A leucine in a loop, flanked by a threonine and an isoleucine, is the landmark of this site on a SnoaL-like domain-containing protein from Acinetobacter. The binder is an antibody Fv, numbered sequentially along VH and along VL. All structures and binding outcomes here are computational estimates, and none has been measured.

Target sequence: MTLTDIAICFSTGQFSRIQQHFSETITWEIVGEQRLSGFDQVLKHCQSIEHYFTTVPHEFHIQAIHETGHHVIVQGEAQFHDAKQTSRISACDVYTFNTLIQLVQIQSYCISIQ

Starting design: VH: QVQLQESGPGLVKPSETLSLTCTVSGFGDSLASWHWVRQAPGKGLEWLGVIRYNGNKYYNTPFTSRLTISVDTSKNQFSLKLSSVTAADTAVYYCARFSEGTFDHWGQGTLVTVSS VL: EIVLTQSPDFQSVTPKEKVTITCRASQSVGRSLHWYQQKPDQSPKLLIKHAKTLQSGIPSRFSGSGSGTDFTLTINSLEAEDAATYYCQQTLNDSITFGQGTKLEIK

Structure prediction before any mutation:
């Protein structure tokens, strides 16, 4: 498993596989929607998303991944199939790691596509 | 299995540079970081610094002017250089692997004595 | 810098007794507090990770508790092989610190 693998797990909602890498001071900004600060707030939101994913068919298609020494950027499209319609979200997630391999910052840019 | 082993001179003269190497099986783990920790005789553990396989590093504040940690990925090694040593730098030096939030593997340690 | 202060510095103990060692952090470290055992002339050995999680292969007589600034390592029924020095360690950020150590000796 690599830093890119951790980032992919997060972007695709596989939080339980990688939550051991969350720092106690982790922040997650969902730009324009929500700012989560600290391990407990981020984990609680992750668990809420996991529960939603058990009730709605969904897909995430990775379009590009960019990795630097401290950062991973995942670009993709999320699709949610609710009843007779599909919701599409263009996503760009920026992940920052420290020298202890702790995930310390997440910035998510999520744009609905019509 | 991950194994770590320190090597280098056991005796260093004051004002000179202490130089140690840690040889690691499994060094290419991108989810691990590689650390130096020391322990003066009869004293506690003191963390010196960390390096990742990609060369990213961070030093404990008291050592930032004297400490260099580096990697040689072709030899599965990372190293410590501590300049301008004094008797206060006499200690057992450990290399250690940090993974999933803790030190899960340690070398056996090597005593370095600073004496003229 | 996050300072970890252990108590006591030294304790002489009788086998089968319950032993409690405390660690106080100068600021909150959440659950990023770990416990190590070190026997003479040996490398440190991880006992408890993330305040409360027992490392694989460690006897169940060892337990950890606490969060934030106040943490406790407990040995519920001391055995002779538990004579060692115990260290707490924090990993809140990149800058790692250890407590000063607690030495346990057998009476």
């Amino acid at each position: 498993m690599t830093l890119t693998d951790i980032a992919i797990c997060f972007s695709t909602g596989q939080f339980s596989r990688i939550q051991q890498h969350f720092s106690e001071t982790i922040t997650w900004e969902i730009v324009g929607e929500q700012r989560l600060s600290g391990f407990d707030q981020v984990l609680k939101h992750c668990q809420s998303i996991e529960h939603y994913f058990t009730t709605v068919p969904h897909e995430f298609h990775i379009q590009a991944i960019h990795e630097t020494g401290h950062h991973v950027i995942v670009q993709g499209e999320a699709q949610f199939h609710d009843a007779k319609q599909t919701s599409r979200i263009s996503a760009c997630d920026v992940y920052t790691f420290n020298t202890l391999i702790q995930l310390v910052q997440i910035q998510s840019y999520c744009i609905s596509i019509q | 299995q991950v194994q770590l082993q320190e090597s280098g001179p056991g005796l260093v003269k004051p004002s000179e540079t202490l130089s140690l190497t840690c040889t690691v099986s499994g060094f290419g783990d991108s989810l691990a970081s590689w650390h130096w920790v020391r322990q003066a005789p009869g004293k506690g553990l003191e963390w010196l610094g960390v390096i990742r396989y990609n060369g990213n590093k961070y030093y404990n504040t008291p050592f930032t002017s004297r400490l260099t940690i580096s990697v040689d990925t072709s030899k599965n090694q990372f190293s410590l250089k501590l300049s301008s040593v004094t008797a206060a730098d006499t200690a057992v030096y450990y290399c250690a692997r940090f993974s999933e939030g803790t030190f899960d593997h340690w070398g056996q340690g090597t005593l370095v004595t600073v004496s003229s | 810098e996050i300072v970890l202060t252990q108590s006591p510095d030294f304790q002489s103990v009788t086998p089968k007794e319950k032993v409690t060692i405390t660690c106080r952090a100068s600021q909150s470290v959440g659950r990023s507090l770990h416990w190590y055992q070190q026997k003479p002339d040996q490398s440190p050995k991880l006992l408890i990770k993330h305040a409360k999680t027992l490392q694989s292969g460690i006897p169940s007589r060892f337990s950890g508790s606490g969060s934030g600034t106040d943490f406790t390592l407990t040995i519920n029924s001391l055995e002779a092989e538990d004579a060692a020095t115990y260290y707490c360690q924090q990993t809140l950020n990149d800058s790692i610190t250890f407590g000063q150590g607690t030495k346990l000796e057998i009476k």

That leucine, target L100, meets VH F98, VL T91 and VL I96 in the starting model, while VH L31 lies against the target's N-terminus. Each round is compared with the reference, the best design so far, which at first is the starting design.

Round 1 combines VH V50P and VH K57E in CDR-H2 with VL R31N in CDR-L1. Predicted recognition of the target is poorer than in the reference. Beforehand, both VH residues only graze target T99, while VL R31 forms a salt bridge with target E24 and rests against F39. The variant cannot be placed reliably. Asparagine cannot keep the salt bridge, but any of the swaps could be responsible.

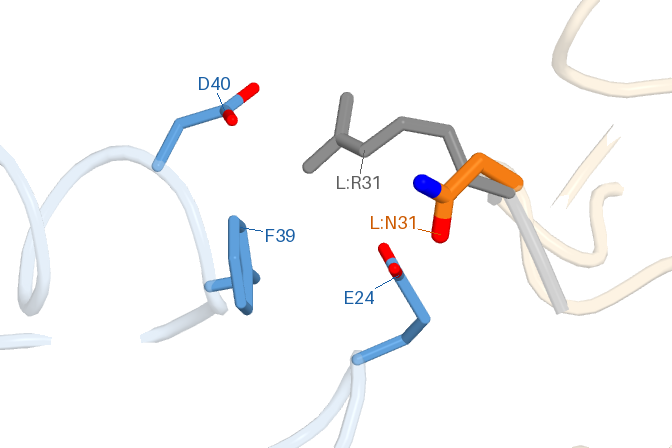
VL R31N is overlaid on the earlier pose, with the old side chain gray, the new one orange and target E24, F39 and D40 blue. In every panel, a dashed line is a polar contact in that particular model; the text goes by what most predictions agree on, which may be fewer bonds.

Round 2 builds VL N93S, in CDR-L3, from the reference. It is predicted to be neither a stronger nor a weaker binder. Asparagine and serine both merely brush target L100 and Q102. Elsewhere, VL D94 gains packing against target T99, while VH R52 and N56 lose their hydrogen bonds to the target G69 backbone. The swap is not kept.

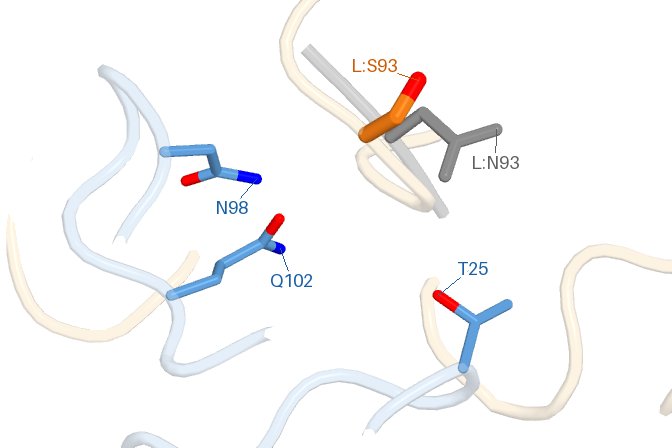
VL N93S is shown with target T25, N98 and Q102.

In round 3, for the CDR-L3 variant VL D94E, computed affinity improves. The aspartate lies against target N98 and hydrogen-bonds to both the backbone and side chain of T99. Glutamate keeps all of this and also packs against T99, so the extra methylene probably gives a closer fit with the same charge. This becomes the reference.

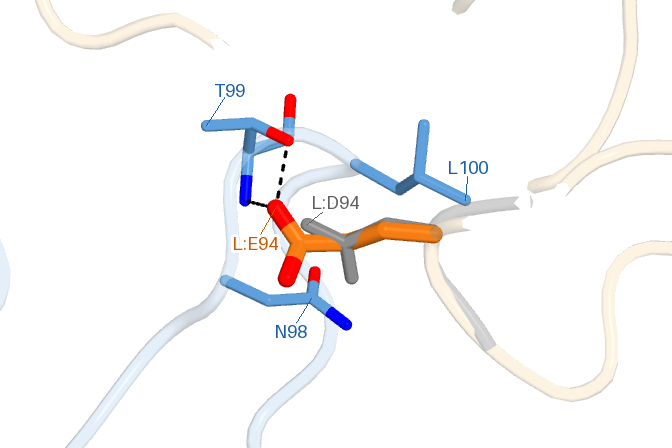
VL D94E is shown with target N98, T99 and L100.

Were the binder to take on round 4's VL T91P, the expected result would be a large loss of binding. This CDR-L3 threonine hydrogen-bonds through its backbone to target Q102, and the variant has no dependable pose. Proline lacks an amide hydrogen and restricts the backbone, so it may disturb that bond or the shape of the loop. Threonine stays.

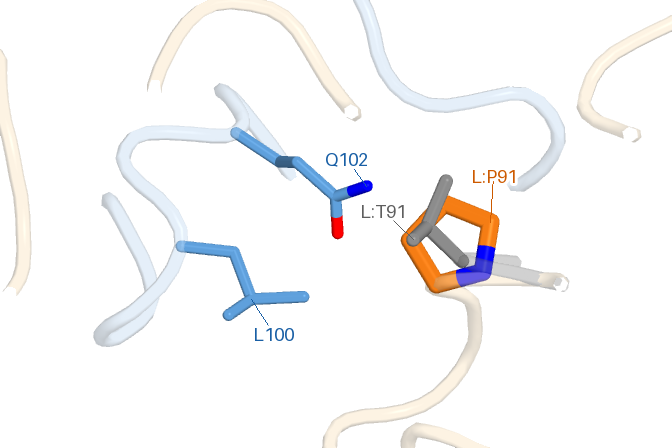
VL T91P is overlaid on the earlier pose beside target L100 and Q102.

Round 5 joins VH R52S with VL E94Y and VL I96Y. Their predicted effect on binding is to reduce it sharply. In the reference, VH R52 bonds to the target G69 backbone and lies along T99 and I101, VL E94 holds target T99, and VL I96 touches target L100. No trustworthy complex emerges. The swaps alter several contacts around one target loop, so none can be blamed alone, and all are dropped.

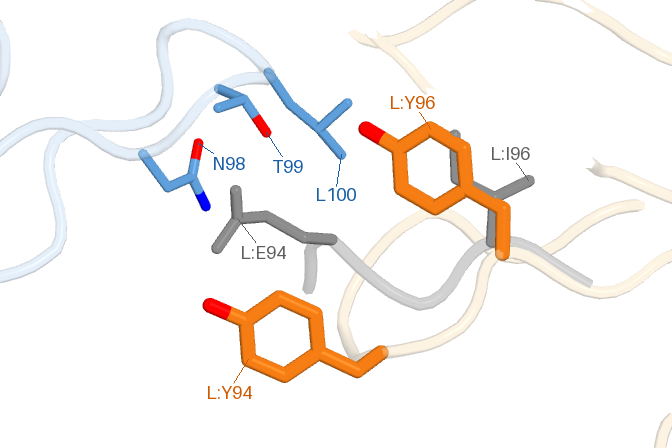
VL E94Y and VL I96Y are overlaid on the earlier pose beside target N98, T99 and L100.

In round 6's VH E100L variant, modelled recognition of the target is improved over the reference. The CDR-H3 glutamate has no consistent partner, whereas leucine settles against target Q20 and H21 in a helix. VH Y58 also gains contact with target T99. The likely benefit is that an idle charge gives way to a side chain that covers more of the target. The swap is carried forward.

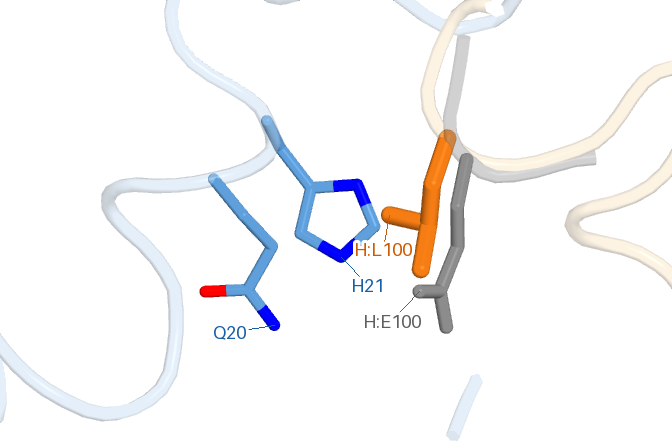
VH E100L is shown with target Q20 and H21.

Round 7 builds VH S33L, in CDR-H1, from this new reference, and it is predicted to be the weaker binder. Serine only skims target T99, L100 and I101, while leucine presses against the latter two. VL N93 gains a hydrogen bond to target T25, but VH R52 loses its hold on target G69 and T99, and VH N56 its packing against target H70. The added bulk may crowd CDR-H2, and serine stays.

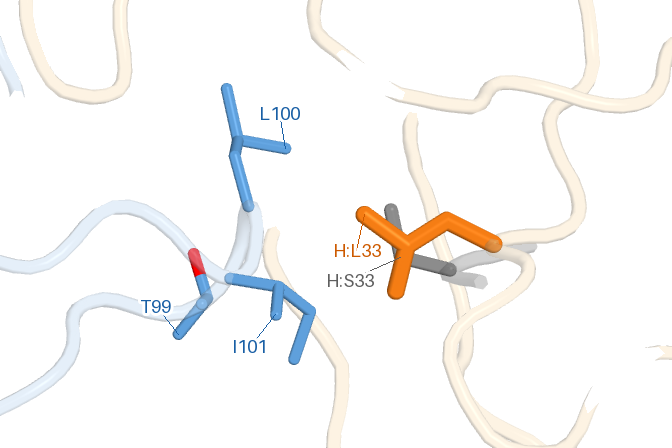
VH S33L is shown with target T99, L100 and I101.

For VL R31K, in round 8, computed affinity declines. In the current reference, the arginine forms a salt bridge with target D40, rests on F39 and bonds through its own backbone to E24. Lysine keeps only the backbone bond, and VL E94 loses its packing against target T99. Positive charge alone seems insufficient, perhaps because the site suits arginine's reach and flat guanidinium group. The swap is dropped.

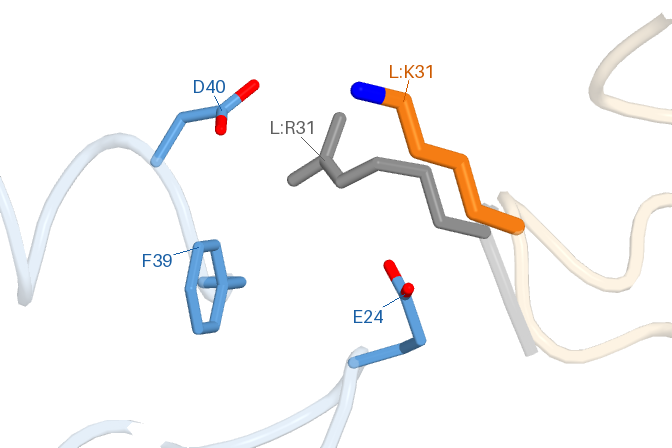
VL R31K is shown with target E24, F39 and D40.

Were the binder to adopt VH V50Q, as in round 9, the prediction would be a large loss of binding. Valine hardly reaches target T99, while glutamine both packs against it and hydrogen-bonds to it. The only contact lost is between VH L100 and target Q20, which does little to explain so large a drop. Burying a longer polar group here may be costly. Valine stays.

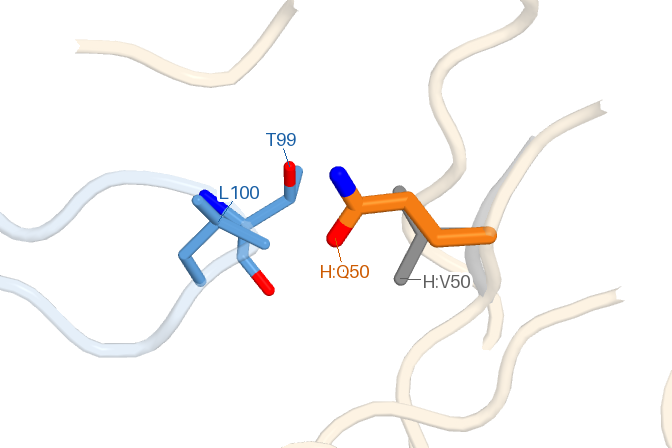
VH V50Q is shown with target T99 and L100.

What round 10's VH K57L does to predicted binding is reduce it. Lysine and leucine each make only glancing contact with target T99, so the contacts do not explain the result. The reference is unchanged.

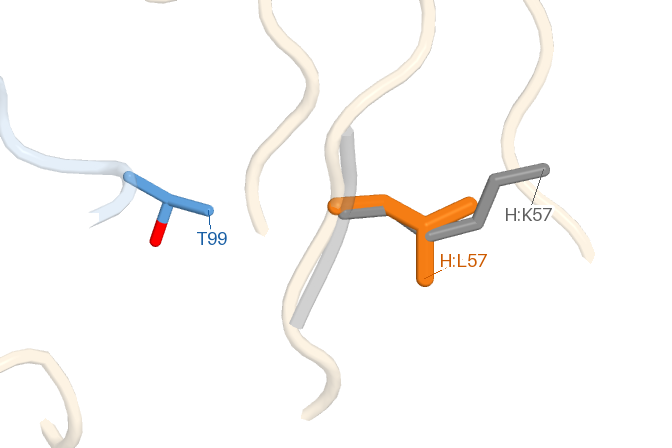
VH K57L is shown with target T99.

In round 11's VL T91M variant, predicted recognition is far poorer than in the reference. Threonine's backbone bonds to target Q102, but the methionine variant, like the proline one, cannot be positioned with confidence. Since methionine retains its amide hydrogen, the two results together suggest a tight spot that is sensitive to side-chain size and shape. The swap is discarded.

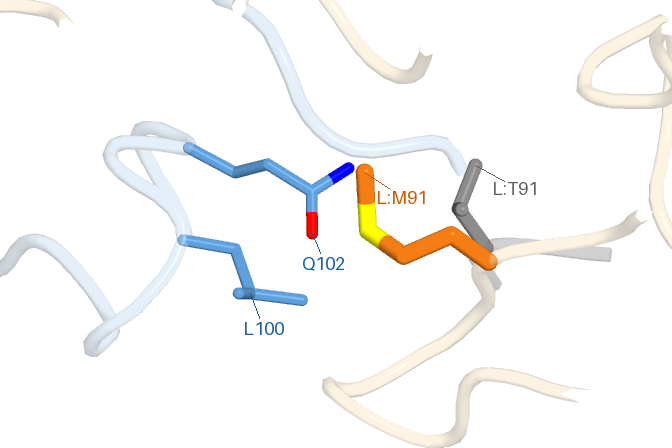
VL T91M is overlaid on the earlier pose beside target L100 and Q102.

Round 12 builds VH Y58F, in CDR-H2, from the reference, and it is computed to bind about as strongly. Without its hydroxyl, the ring goes from resting on target T99 to grazing it, and VL R31 loses contact with target F39. Neither contact appears decisive. Tyrosine is retained.

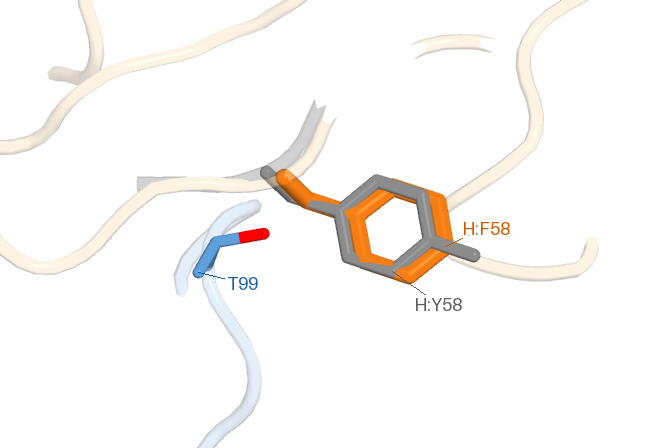
VH Y58F is shown with target T99.

Round 13 combines VH N56I, VL S32A and VL T91S, and predicted affinity improves. VH N56 hydrogen-bonds to the target G69 backbone and to H70, which it also lies against. Isoleucine trades those bonds for packing across target G69, H70 and T99. VL position 32 stays at the fringe of target E24, and VL S91 keeps the backbone bond to target Q102, consistent with a small residue fitting there. VH V50 gains contact with target L100, while VL R31 loses target F39. Broader nonpolar coverage is a plausible cause, but no swap is tested alone. All three enter the reference.

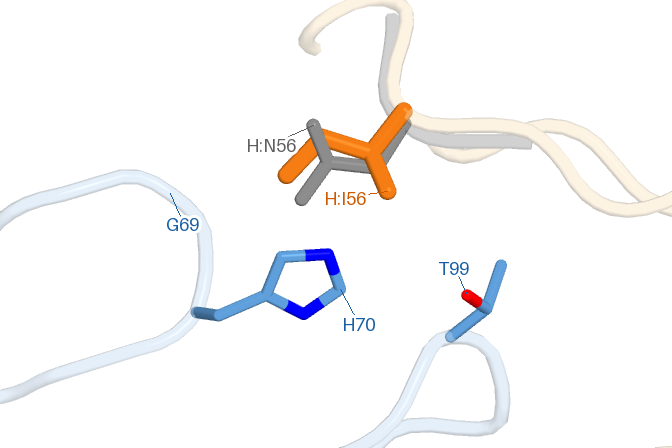
VH N56I is shown with target G69, H70 and T99.

Were the binder to take on round 14's VH F98S, VL G30H and VL L92V, the expected result would be essentially no change in binding. Serine gives up most of VH F98's contact with target L100, and valine most of VL L92's with target E24 and T25. VH V50 and I56 also lose packing around target T99. In return, VL H30 leans on target E24, which glycine scarcely reaches, and VH S33 bonds to the target T99 backbone. Gains and losses may cancel, and the reference stands.

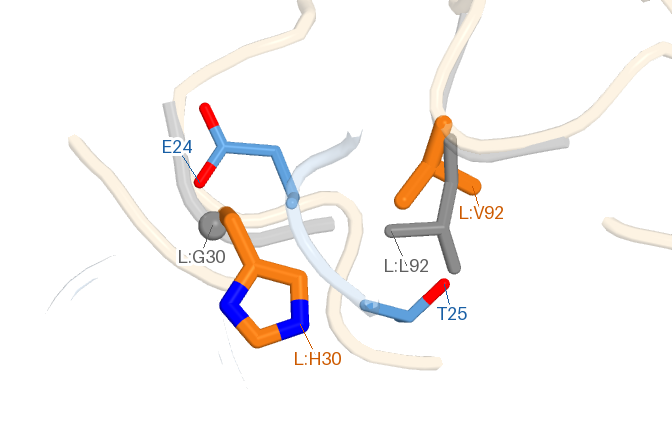
VL L92V and VL G30H are shown with target E24 and T25.

In round 15's VH R52T variant, modelled recognition is poorer than in the reference. Threonine keeps arginine's contact with target T99 but loses I101 and the bond to the G69 backbone. VH V50 and I56 lose packing as well. New contacts from VH L31 to target I101 and from VL R31 to target E24 apparently do not compensate. Arginine's length probably lets it span both target loops, and it stays.

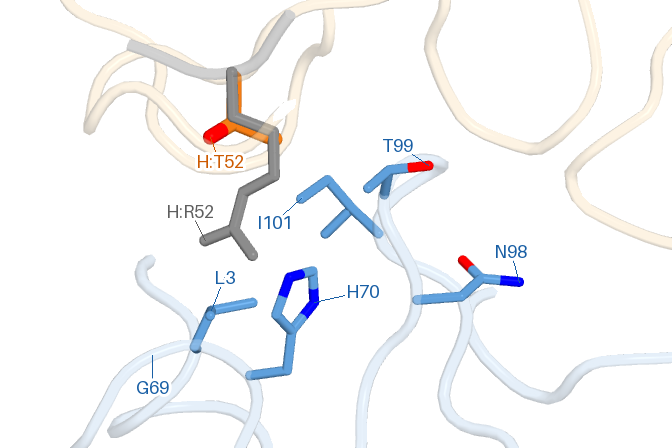
VH R52T is shown with target residues including G69, H70, T99 and I101.

The best design overall is the round 13 variant, carrying VH N56I and E100L with VL S32A, T91S and D94E. It is predicted to bind far better than the starting design, and its interface is modelled with confidence.

Final design: VH: QVQLQESGPGLVKPSETLSLTCTVSGFGDSLASWHWVRQAPGKGLEWLGVIRYNGIKYYNTPFTSRLTISVDTSKNQFSLKLSSVTAADTAVYYCARFSLGTFDHWGQGTLVTVSS VL: EIVLTQSPDFQSVTPKEKVTITCRASQSVGRALHWYQQKPDQSPKLLIKHAKTLQSGIPSRFSGSGSGTDFTLTINSLEAEDAATYYCQQSLNESITFGQGTKLEIK

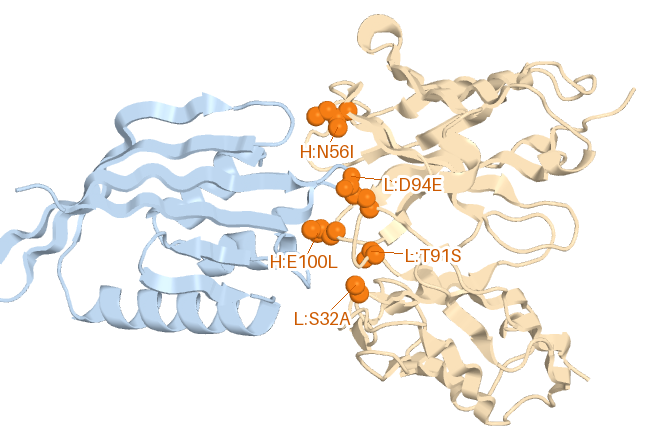
The whole final complex is shown with the target pale blue, the binder pale orange and the side chains that differ from the start as orange spheres.

Against this target, the predictions favor a binder that closely surrounds the stretch from N98 to Q102. Target T99 suits a glutamate at VL 94 and a long arginine at VH 52, while target L100 is met by nonpolar VH V50, VH F98 and VL I96. VL 91 appears to need a small side chain, serine or threonine, with its backbone bonded to target Q102. Around this core, the models prefer leucine at VH 100 against target Q20 and H21, and arginine at VL 31 near the acidic target E24 and D40. Isoleucine at VH 56 fits over target G69 and H70, though its support comes only from a combined round.

The predictions argue against proline or methionine at VL 91, leucine at VH 33 or VH 57, glutamine at VH 50, and shorter substitutes for either arginine. They also caution against adding contacts for their own sake: a larger side chain beside target T99 and L100 can touch more of the target and still lower the expected affinity.